Engineer: How does a nanobody cover the greasy side chains on a surface of helices and loops without stranding the charged ones beside them? That is the problem posed by this putative transcriptional regulator from Enterobacteriaceae, whose sequence here may be just one domain.

Target: MQREDVLGEALKLLELQGIANTTLEMVAERVDYPLDELRRFWPDKEAILYDALRYLSQQIDVWRRQLMLDETQTAEQKVAGTLSGVIGVR

Starting nanobody: QVQLVETGGGLVQAGGSLRLSCAASGNTSNIVKMGWYRQAPGKQRELVAAITPEGETNYADSVQGRFTISRDNAKNAVYLQMNSLTPEDTAVYFCNAIELKSIITLRTTDYWGQGTQVTVSS

Co-folded model of the target and the binder:
């Protein structure tokens, strides 16, 4: 189980149902990982949210650079969260 | 949600100048980049210039130093000043805007104008 995969799933939960309705247990269930083991890395919801938001900030910075280089994909594309393609190519 | 209308195209002599305008209307609050692309007959559409709401710009090598992209946030408009035009700049020029749909997944949607013809005669 990769750290980034856990943080990504936490972010998806935040988007779906917001901060108030997201729990560490829900993240553990979503990644199919024991809650007690998850708490070794993130003891509470606030800890995982800080790391998830830092991870998102790094992904946004990478994405902004790719956006200016015309290397991003249009939104008609994948729901899997993967950035790819060249904008405006026909 | 977003409509783009280009104006300012036309016929111009080599060495001349044109200024293209693109007006954006609709819900423009999540536009993260606007730009100009061009497509000559039989060629692929290519990036000419792009600008962010913060004013960061990028240019194709073939137009660097001759073309300037700018933005008027009050009018929701972008402009392309084209100087020292050559017949190789002849193309349909398209305004493009990119809307960010999800900050979590970085999913985007493109909007395109209908295009404006620029013809540079020798």
């Amino acid at each position: 189980m990769q750290r980034e995969d856990v943080l990504g799933e936490a972010l998806k939960l935040l988007e779906l149902q917001g901060i108030a309705n997201t729990t560490l247990e829900m993240v553990a269930e979503r990644v199919d990982y024991p809650l007690d083991e998850l708490r070794r890395f993130w003891p509470d919801k606030e800890a995982i949210l800080y790391d998830a938001l830092r991870y998102l900030s790094q992904q946004i910075d990478v994405w902004r650079r790719q956006l200016m280089l015309d290397e991003t994909q249009t939104a008609e594309q994948k729901v899997a969260g993967t950035l790819s393609g060249v904008i405006g190519v026909r | 949600q977003v409509q783009l209308v280009e104006t300012g195209g036309g016929l111009v002599q080599a060495g001349g100048s044109l200024r293209l305008s693109c007006a954006a209307s609709g819900n423009t609050s999540n536009i993260v980049k606007m730009g100009w692309y061009r497509q000559a007959p039989g060629k692929q559409r290519e990036l000419v210039a792009a600008i962010t709401p913060e004013g960061e710009t990028n240019y194709a090598d073939s137009v660097q130093g001759r073309f300037t992209i700018s933005r008027d946030n009050a009018k929701n408009a972008v402009y392309l000043q084209m100087n020292s035009l050559t017949p190789e700049d002849t193309a349909v020029y398209f305004c493009n805007a990119i809307e960010l749909k999800s900050i979590i997944t970085l999913r985007t949607t493109d909007y395109w104008g209908q295009g404006t013809q620029v013809t540079v005669s020798s």

Analyst: Every structure and binding effect here comes from computation, not measurement. Numbering is sequential along each chain, with no antibody scheme. Each candidate is compared with the parent sequence, the best design so far, which initially has no reliable placement on the target.

Engineer: What does L106W do in the nanobody's CDR3?

Analyst: It underperforms in silico. Neither version settles into a trustworthy pose, so no contact explains why the larger ring fares worse.

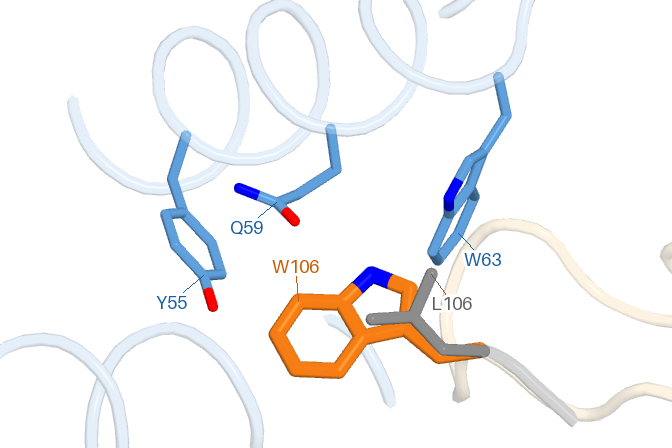
L106W near target Y55, Q59 and W63, with the old binder laid onto the new pose, the old side chain gray, the new one orange and target residues blue. Throughout, dashed lines are the polar contacts of just the one model drawn; the text counts only contacts that most of the models share.

Engineer: And K101T, in the same loop?

Analyst: It is predicted to impair binding. A long, positive side chain becomes short and neutral, but with docking still uncertain, the cause is unclear.

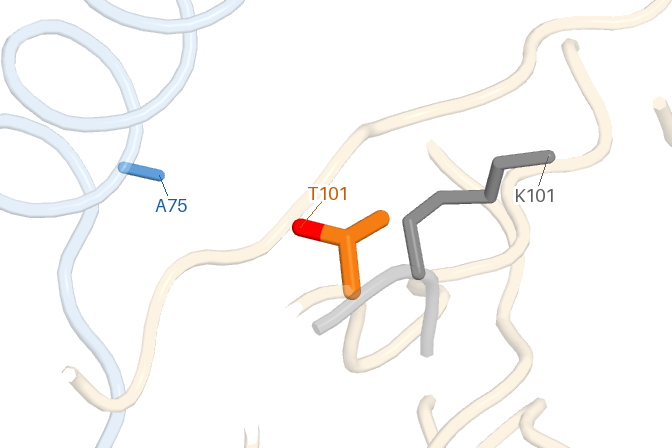
K101T with target A75.

Engineer: What about adding a CDR3 charge with T108R?

Analyst: That also underperforms in silico. The placement remains unresolved, so arginine has no identifiable partner. The starting design remains the parent sequence.

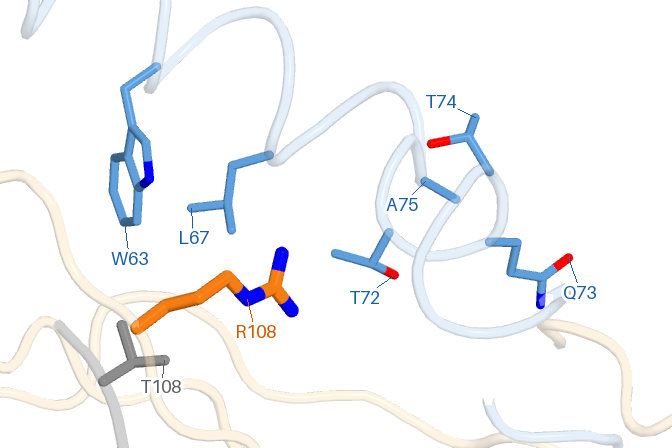
T108R with target W63, L67 and T72 through A75.

Engineer: How does I104F fare in CDR3?

Analyst: The modelled interface improves greatly, and this becomes the parent sequence. A credible pose appears, with binder F104 resting against target L14 and E15. The broad ring plausibly covers the leucine and the carbon stretch of the glutamate better than a branched isoleucine can.

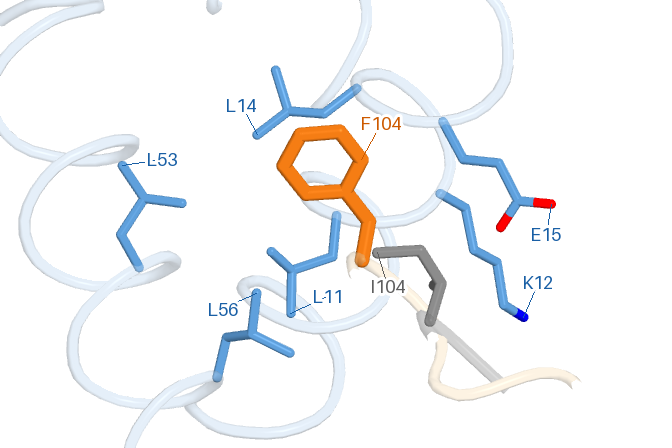
I104F with target L11, K12, L14, E15, L53 and L56.

Engineer: Over in CDR2, what does T52I do?

Analyst: Predicted binding is essentially unchanged. The pose moves, but isoleucine lies against target M68 just as threonine does. Extra hydrophobic bulk seems to buy nothing, and the parent sequence keeps T52.

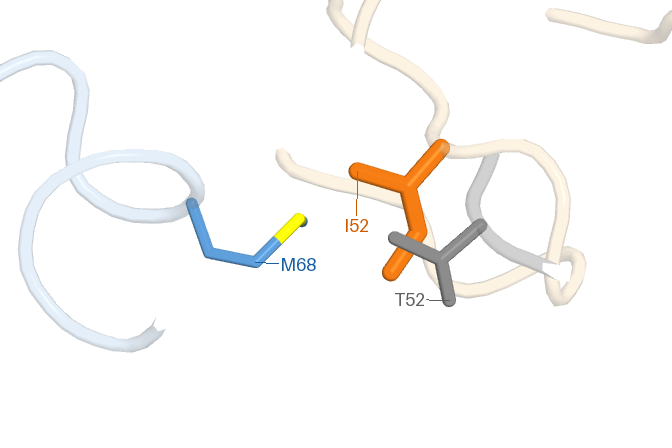
T52I with target M68.

Engineer: And T52N at that position?

Analyst: The modelled interface deteriorates sharply. Threonine leans on target M68, whereas the asparagine candidate has no dependable pose. Threonine and isoleucine both branch close to the backbone and offer a methyl group, features this parent sequence may rely on and asparagine lacks.

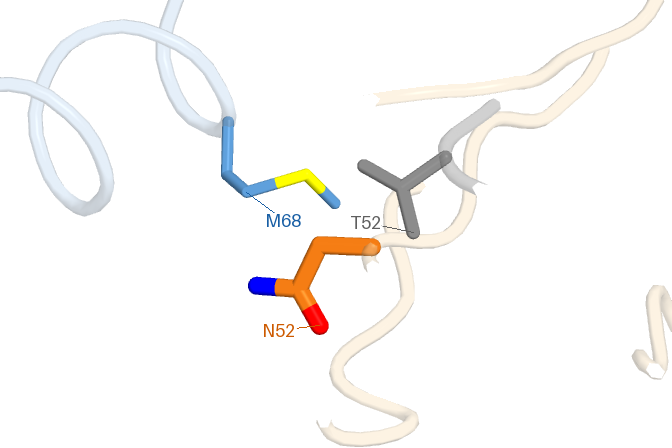
T52N with target M68.

Engineer: Back in CDR3, what follows from L100Q?

Analyst: It is predicted to impair binding severely. Binder L100 sits against target W63, and with glutamine the docking becomes uncertain. A polar amide is probably a poor substitute for leucine's hydrocarbon beside that large aromatic ring.

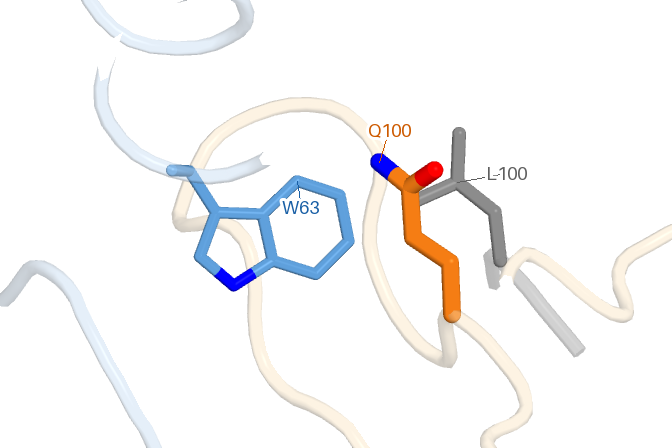
L100Q with target W63.

Engineer: What about N58D+D110S, in CDR2 and CDR3 respectively?

Analyst: The pair underperforms in silico and is dropped. Binder N58 grazes target M68 and L69, while D58 grazes only M68. Neither residue at 110 holds a lasting contact. The pose also moves, taking binder E56 off target M68. Thinner coverage of that methionine could explain the loss, but neither edit can be singled out.

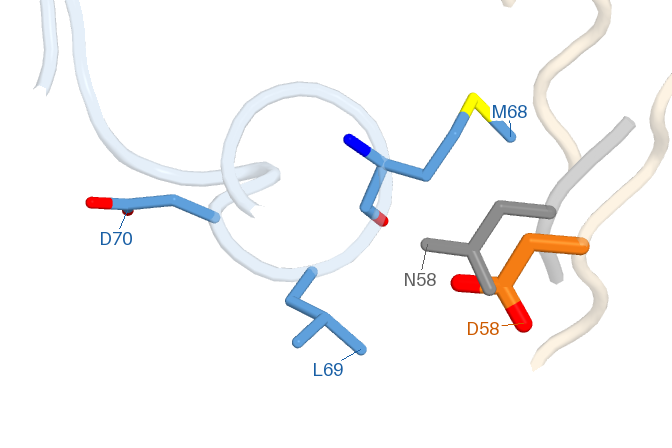
N58D with target M68, L69 and D70.

Engineer: How does the CDR3 edit R107F turn out?

Analyst: The modelled interface deteriorates badly. Binder R107 forms a salt bridge with target E15, which phenylalanine cannot do, and the candidate has no reliable pose. Positive charge near that glutamate may help hold this arrangement together.

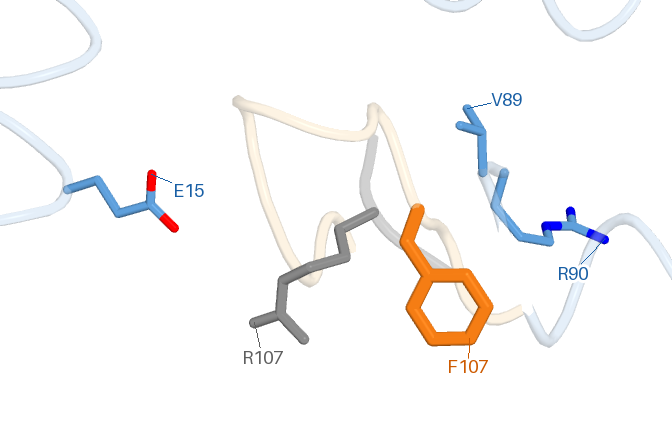
R107F with target E15, V89 and R90.

Engineer: And F104L+L106M, both in CDR3?

Analyst: Together they are predicted to impair binding. In a shifted pose, leucine at 104 still meets target L14 and E15. Binder L106 covers target Q59, I60 and W63, whereas methionine misses I60. Either the smaller surface at 104 or the reduced packing at 106 could be responsible.

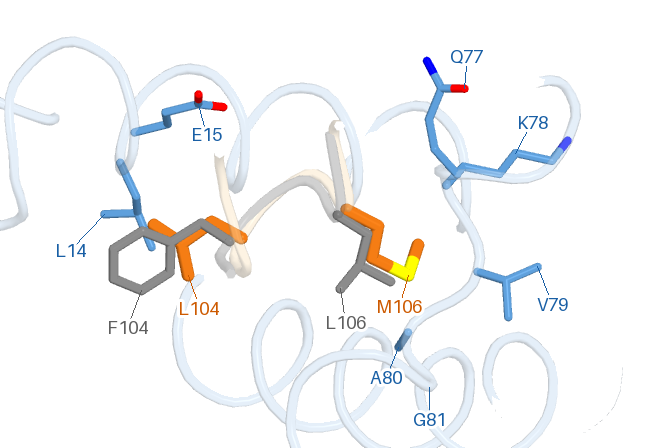
F104L+L106M, with the old binder laid onto the new pose, showing target L14, E15 and Q77 through G81.

Engineer: What does F104V do on its own?

Analyst: It underperforms in silico by a wide margin. The ring's packing against target L14 and E15 gives way to an unresolved pose. Valine, like the original isoleucine, is compact and branches near the backbone, so hydrophobicity alone seems insufficient. Reach and shape probably matter too.

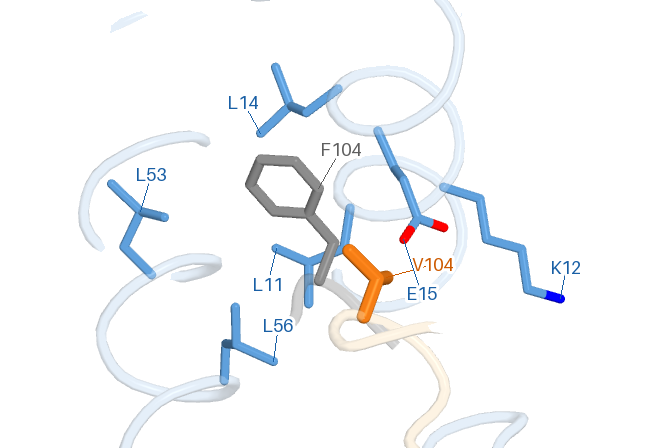
F104V with target L11, K12, L14, E15, L53 and L56.

Engineer: Turning to CDR1, what about V32S?

Analyst: A steep deterioration of the modelled interface follows. Binder V32 nestles against target W63 and L67, and the serine candidate cannot be placed with confidence. A small hydroxyl side chain likely leaves that greasy patch poorly covered. The parent sequence still carries only I104F.

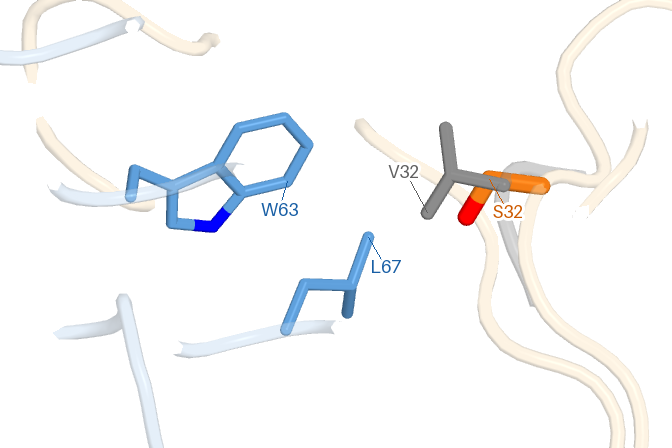
V32S, laid onto the earlier design's pose, with target W63 and L67.

Engineer: What happens with K33R+S102G, in CDR1 and CDR3?

Analyst: This candidate outperforms the parent sequence in silico and replaces it. Binder K33 lies against target L67 and hydrogen bonds to its backbone. Arginine lacks that bond in this pose but spreads across both L67 and M68. Binder S102 packs against and hydrogen bonds to target E15, which glycine only brushes.

As the pose shifts, the backbones of binder I103 and F104 gain hydrogen bonds to E15, and F104 reaches target L11. Binder E56 leaves target M68, and R107 loses its salt bridge. Glycine's flexibility may let the loop present its backbone to the glutamate, though this pair cannot show which edit supplies the gain.

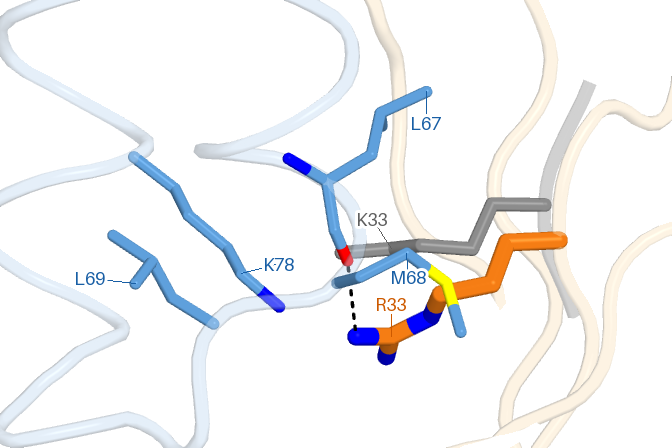
K33R with target L67, M68, L69 and K78.

Engineer: What does T52N do on this parent sequence?

Analyst: Now the modelled interface improves, and the edit is kept. Asparagine preserves threonine's contact with target M68, while the pose adjusts and binder E54 gains a salt bridge to target R64. The earlier need for a branched residue evidently does not carry over. Perhaps K33R+S102G seats the nanobody so that asparagine fits and that charge pair can form. An edit's effect can reverse when the rest of the sequence changes.

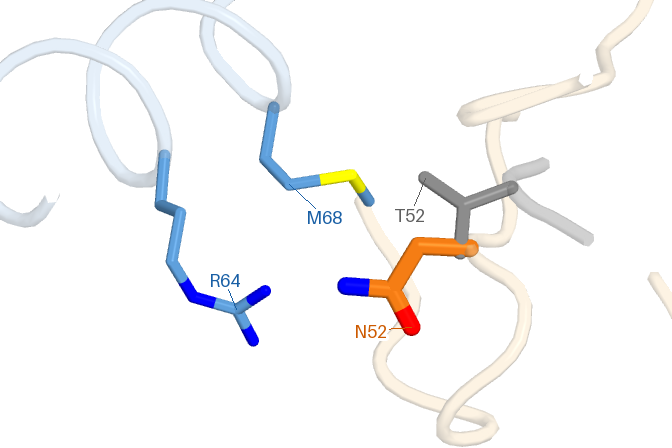
T52N with target R64 and M68.

Engineer: And D110N in CDR3?

Analyst: The modelled interface holds about level. Aspartate only skims target G88 and V89, and asparagine makes no persistent contact. The charge seems to matter little at this fringe, and D110 stays.

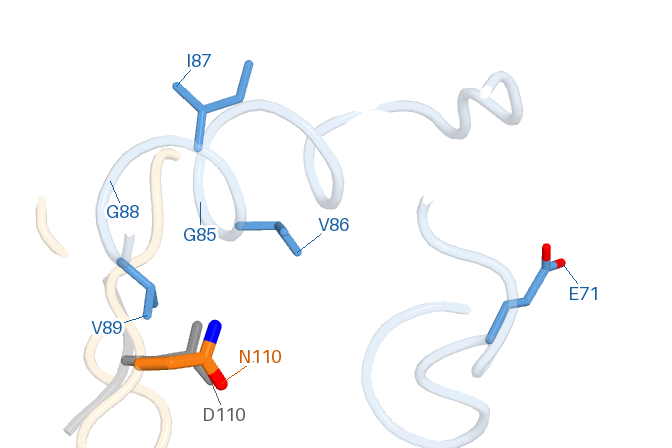
D110N with target E71 and G85 through V89.

Engineer: What about reversing a CDR3 charge with R107E?

Analyst: That is predicted to impair binding heavily. Binder R107 only grazes target E15 in this parent sequence, and glutamate finds no steady partner. The pose moves, bringing binder N58 onto target M68 but pulling binder V32 and I98 off target L67. Repulsion from E15 could drive that shift. Since phenylalanine also fares poorly here, positive charge may be useful even without a salt bridge.

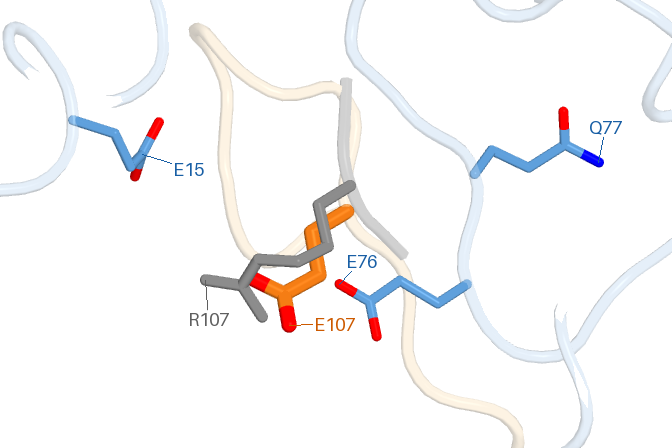
R107E with target E15, E76 and Q77.

Engineer: How does L100Y fare in that loop?

Analyst: It underperforms in silico. Tyrosine keeps leucine's contact with target W63 and adds I60. In the altered pose, binder V32 reaches target R64 and binder F104 reaches target I19, but binder L106 loses target L56. Added contacts do not guarantee a better fit. Both replacements tried at 100 bring a polar group, and the ring's bulk may also displace neighbouring packing.

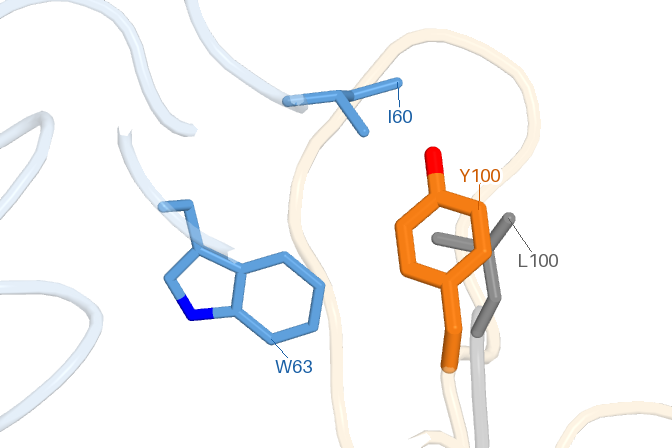
L100Y with target I60 and W63.

Engineer: What if R33K puts lysine back in CDR1?

Analyst: The modelled interface deteriorates, so arginine stays. In this background, both side chains lie against target L67 and M68 and hydrogen bond to the L67 backbone. The lysine candidate's shifted pose even restores the salt bridge from binder R107 to target E15, so the contacts do not explain the loss. The reversal does show a predicted preference for R33 here, while S102G's own contribution remains unknown.

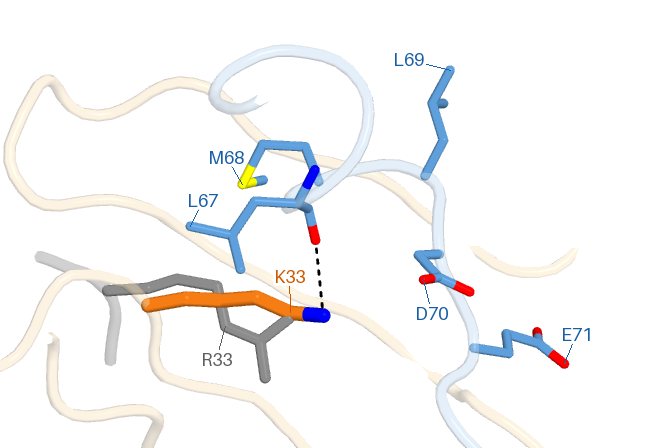
R33K with target L67, M68, L69, D70 and E71.

Engineer: Which design comes out best overall?

Analyst: The one carrying K33R+T52N+S102G+I104F. It far outperforms the starting nanobody in silico, although its predicted interface is only moderately confident.

Final nanobody: QVQLVETGGGLVQAGGSLRLSCAASGNTSNIVRMGWYRQAPGKQRELVAAINPEGETNYADSVQGRFTISRDNAKNAVYLQMNSLTPEDTAVYFCNAIELKGIFTLRTTDYWGQGTQVTVSS

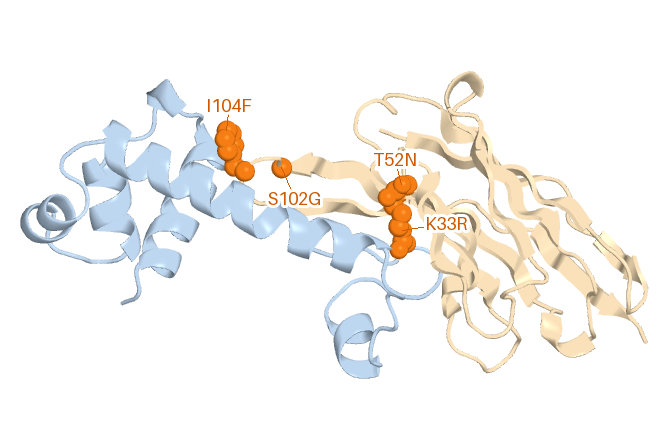
The whole final complex, with the target pale blue, the binder pale orange and side chains that differ from the start as orange spheres.

Engineer: So what does this target want from a binder?

Analyst: The predictions favor well-fitted hydrophobic packing along its helices. In CDR3, they favor an aromatic ring at 104, where phenylalanine covers target L11, L14, E15 and L53. Leucine suits 106, against target L56, Q59, I60 and W63, and also 100, against W63. Binder V32 and I98 supply nonpolar cover for target L67, with V32 also meeting W63.

Polar contacts surround that packing. Target E15 takes hydrogen bonds from the backbones of binder I103, F104 and T105, in a loop with glycine at 102. Arginine is favored at 33, against target L67 and M68, and at 107, near E15. In CDR2, binder N58 hydrogen bonds to the backbone of target M68, and binder E54 pairs with target R64. Asparagine at 52 is favored only in the background carrying K33R+S102G.

The predictions argue against serine at 32, glutamine or tyrosine at 100, a compact branched side chain at 104, and an acidic or aromatic replacement at 107.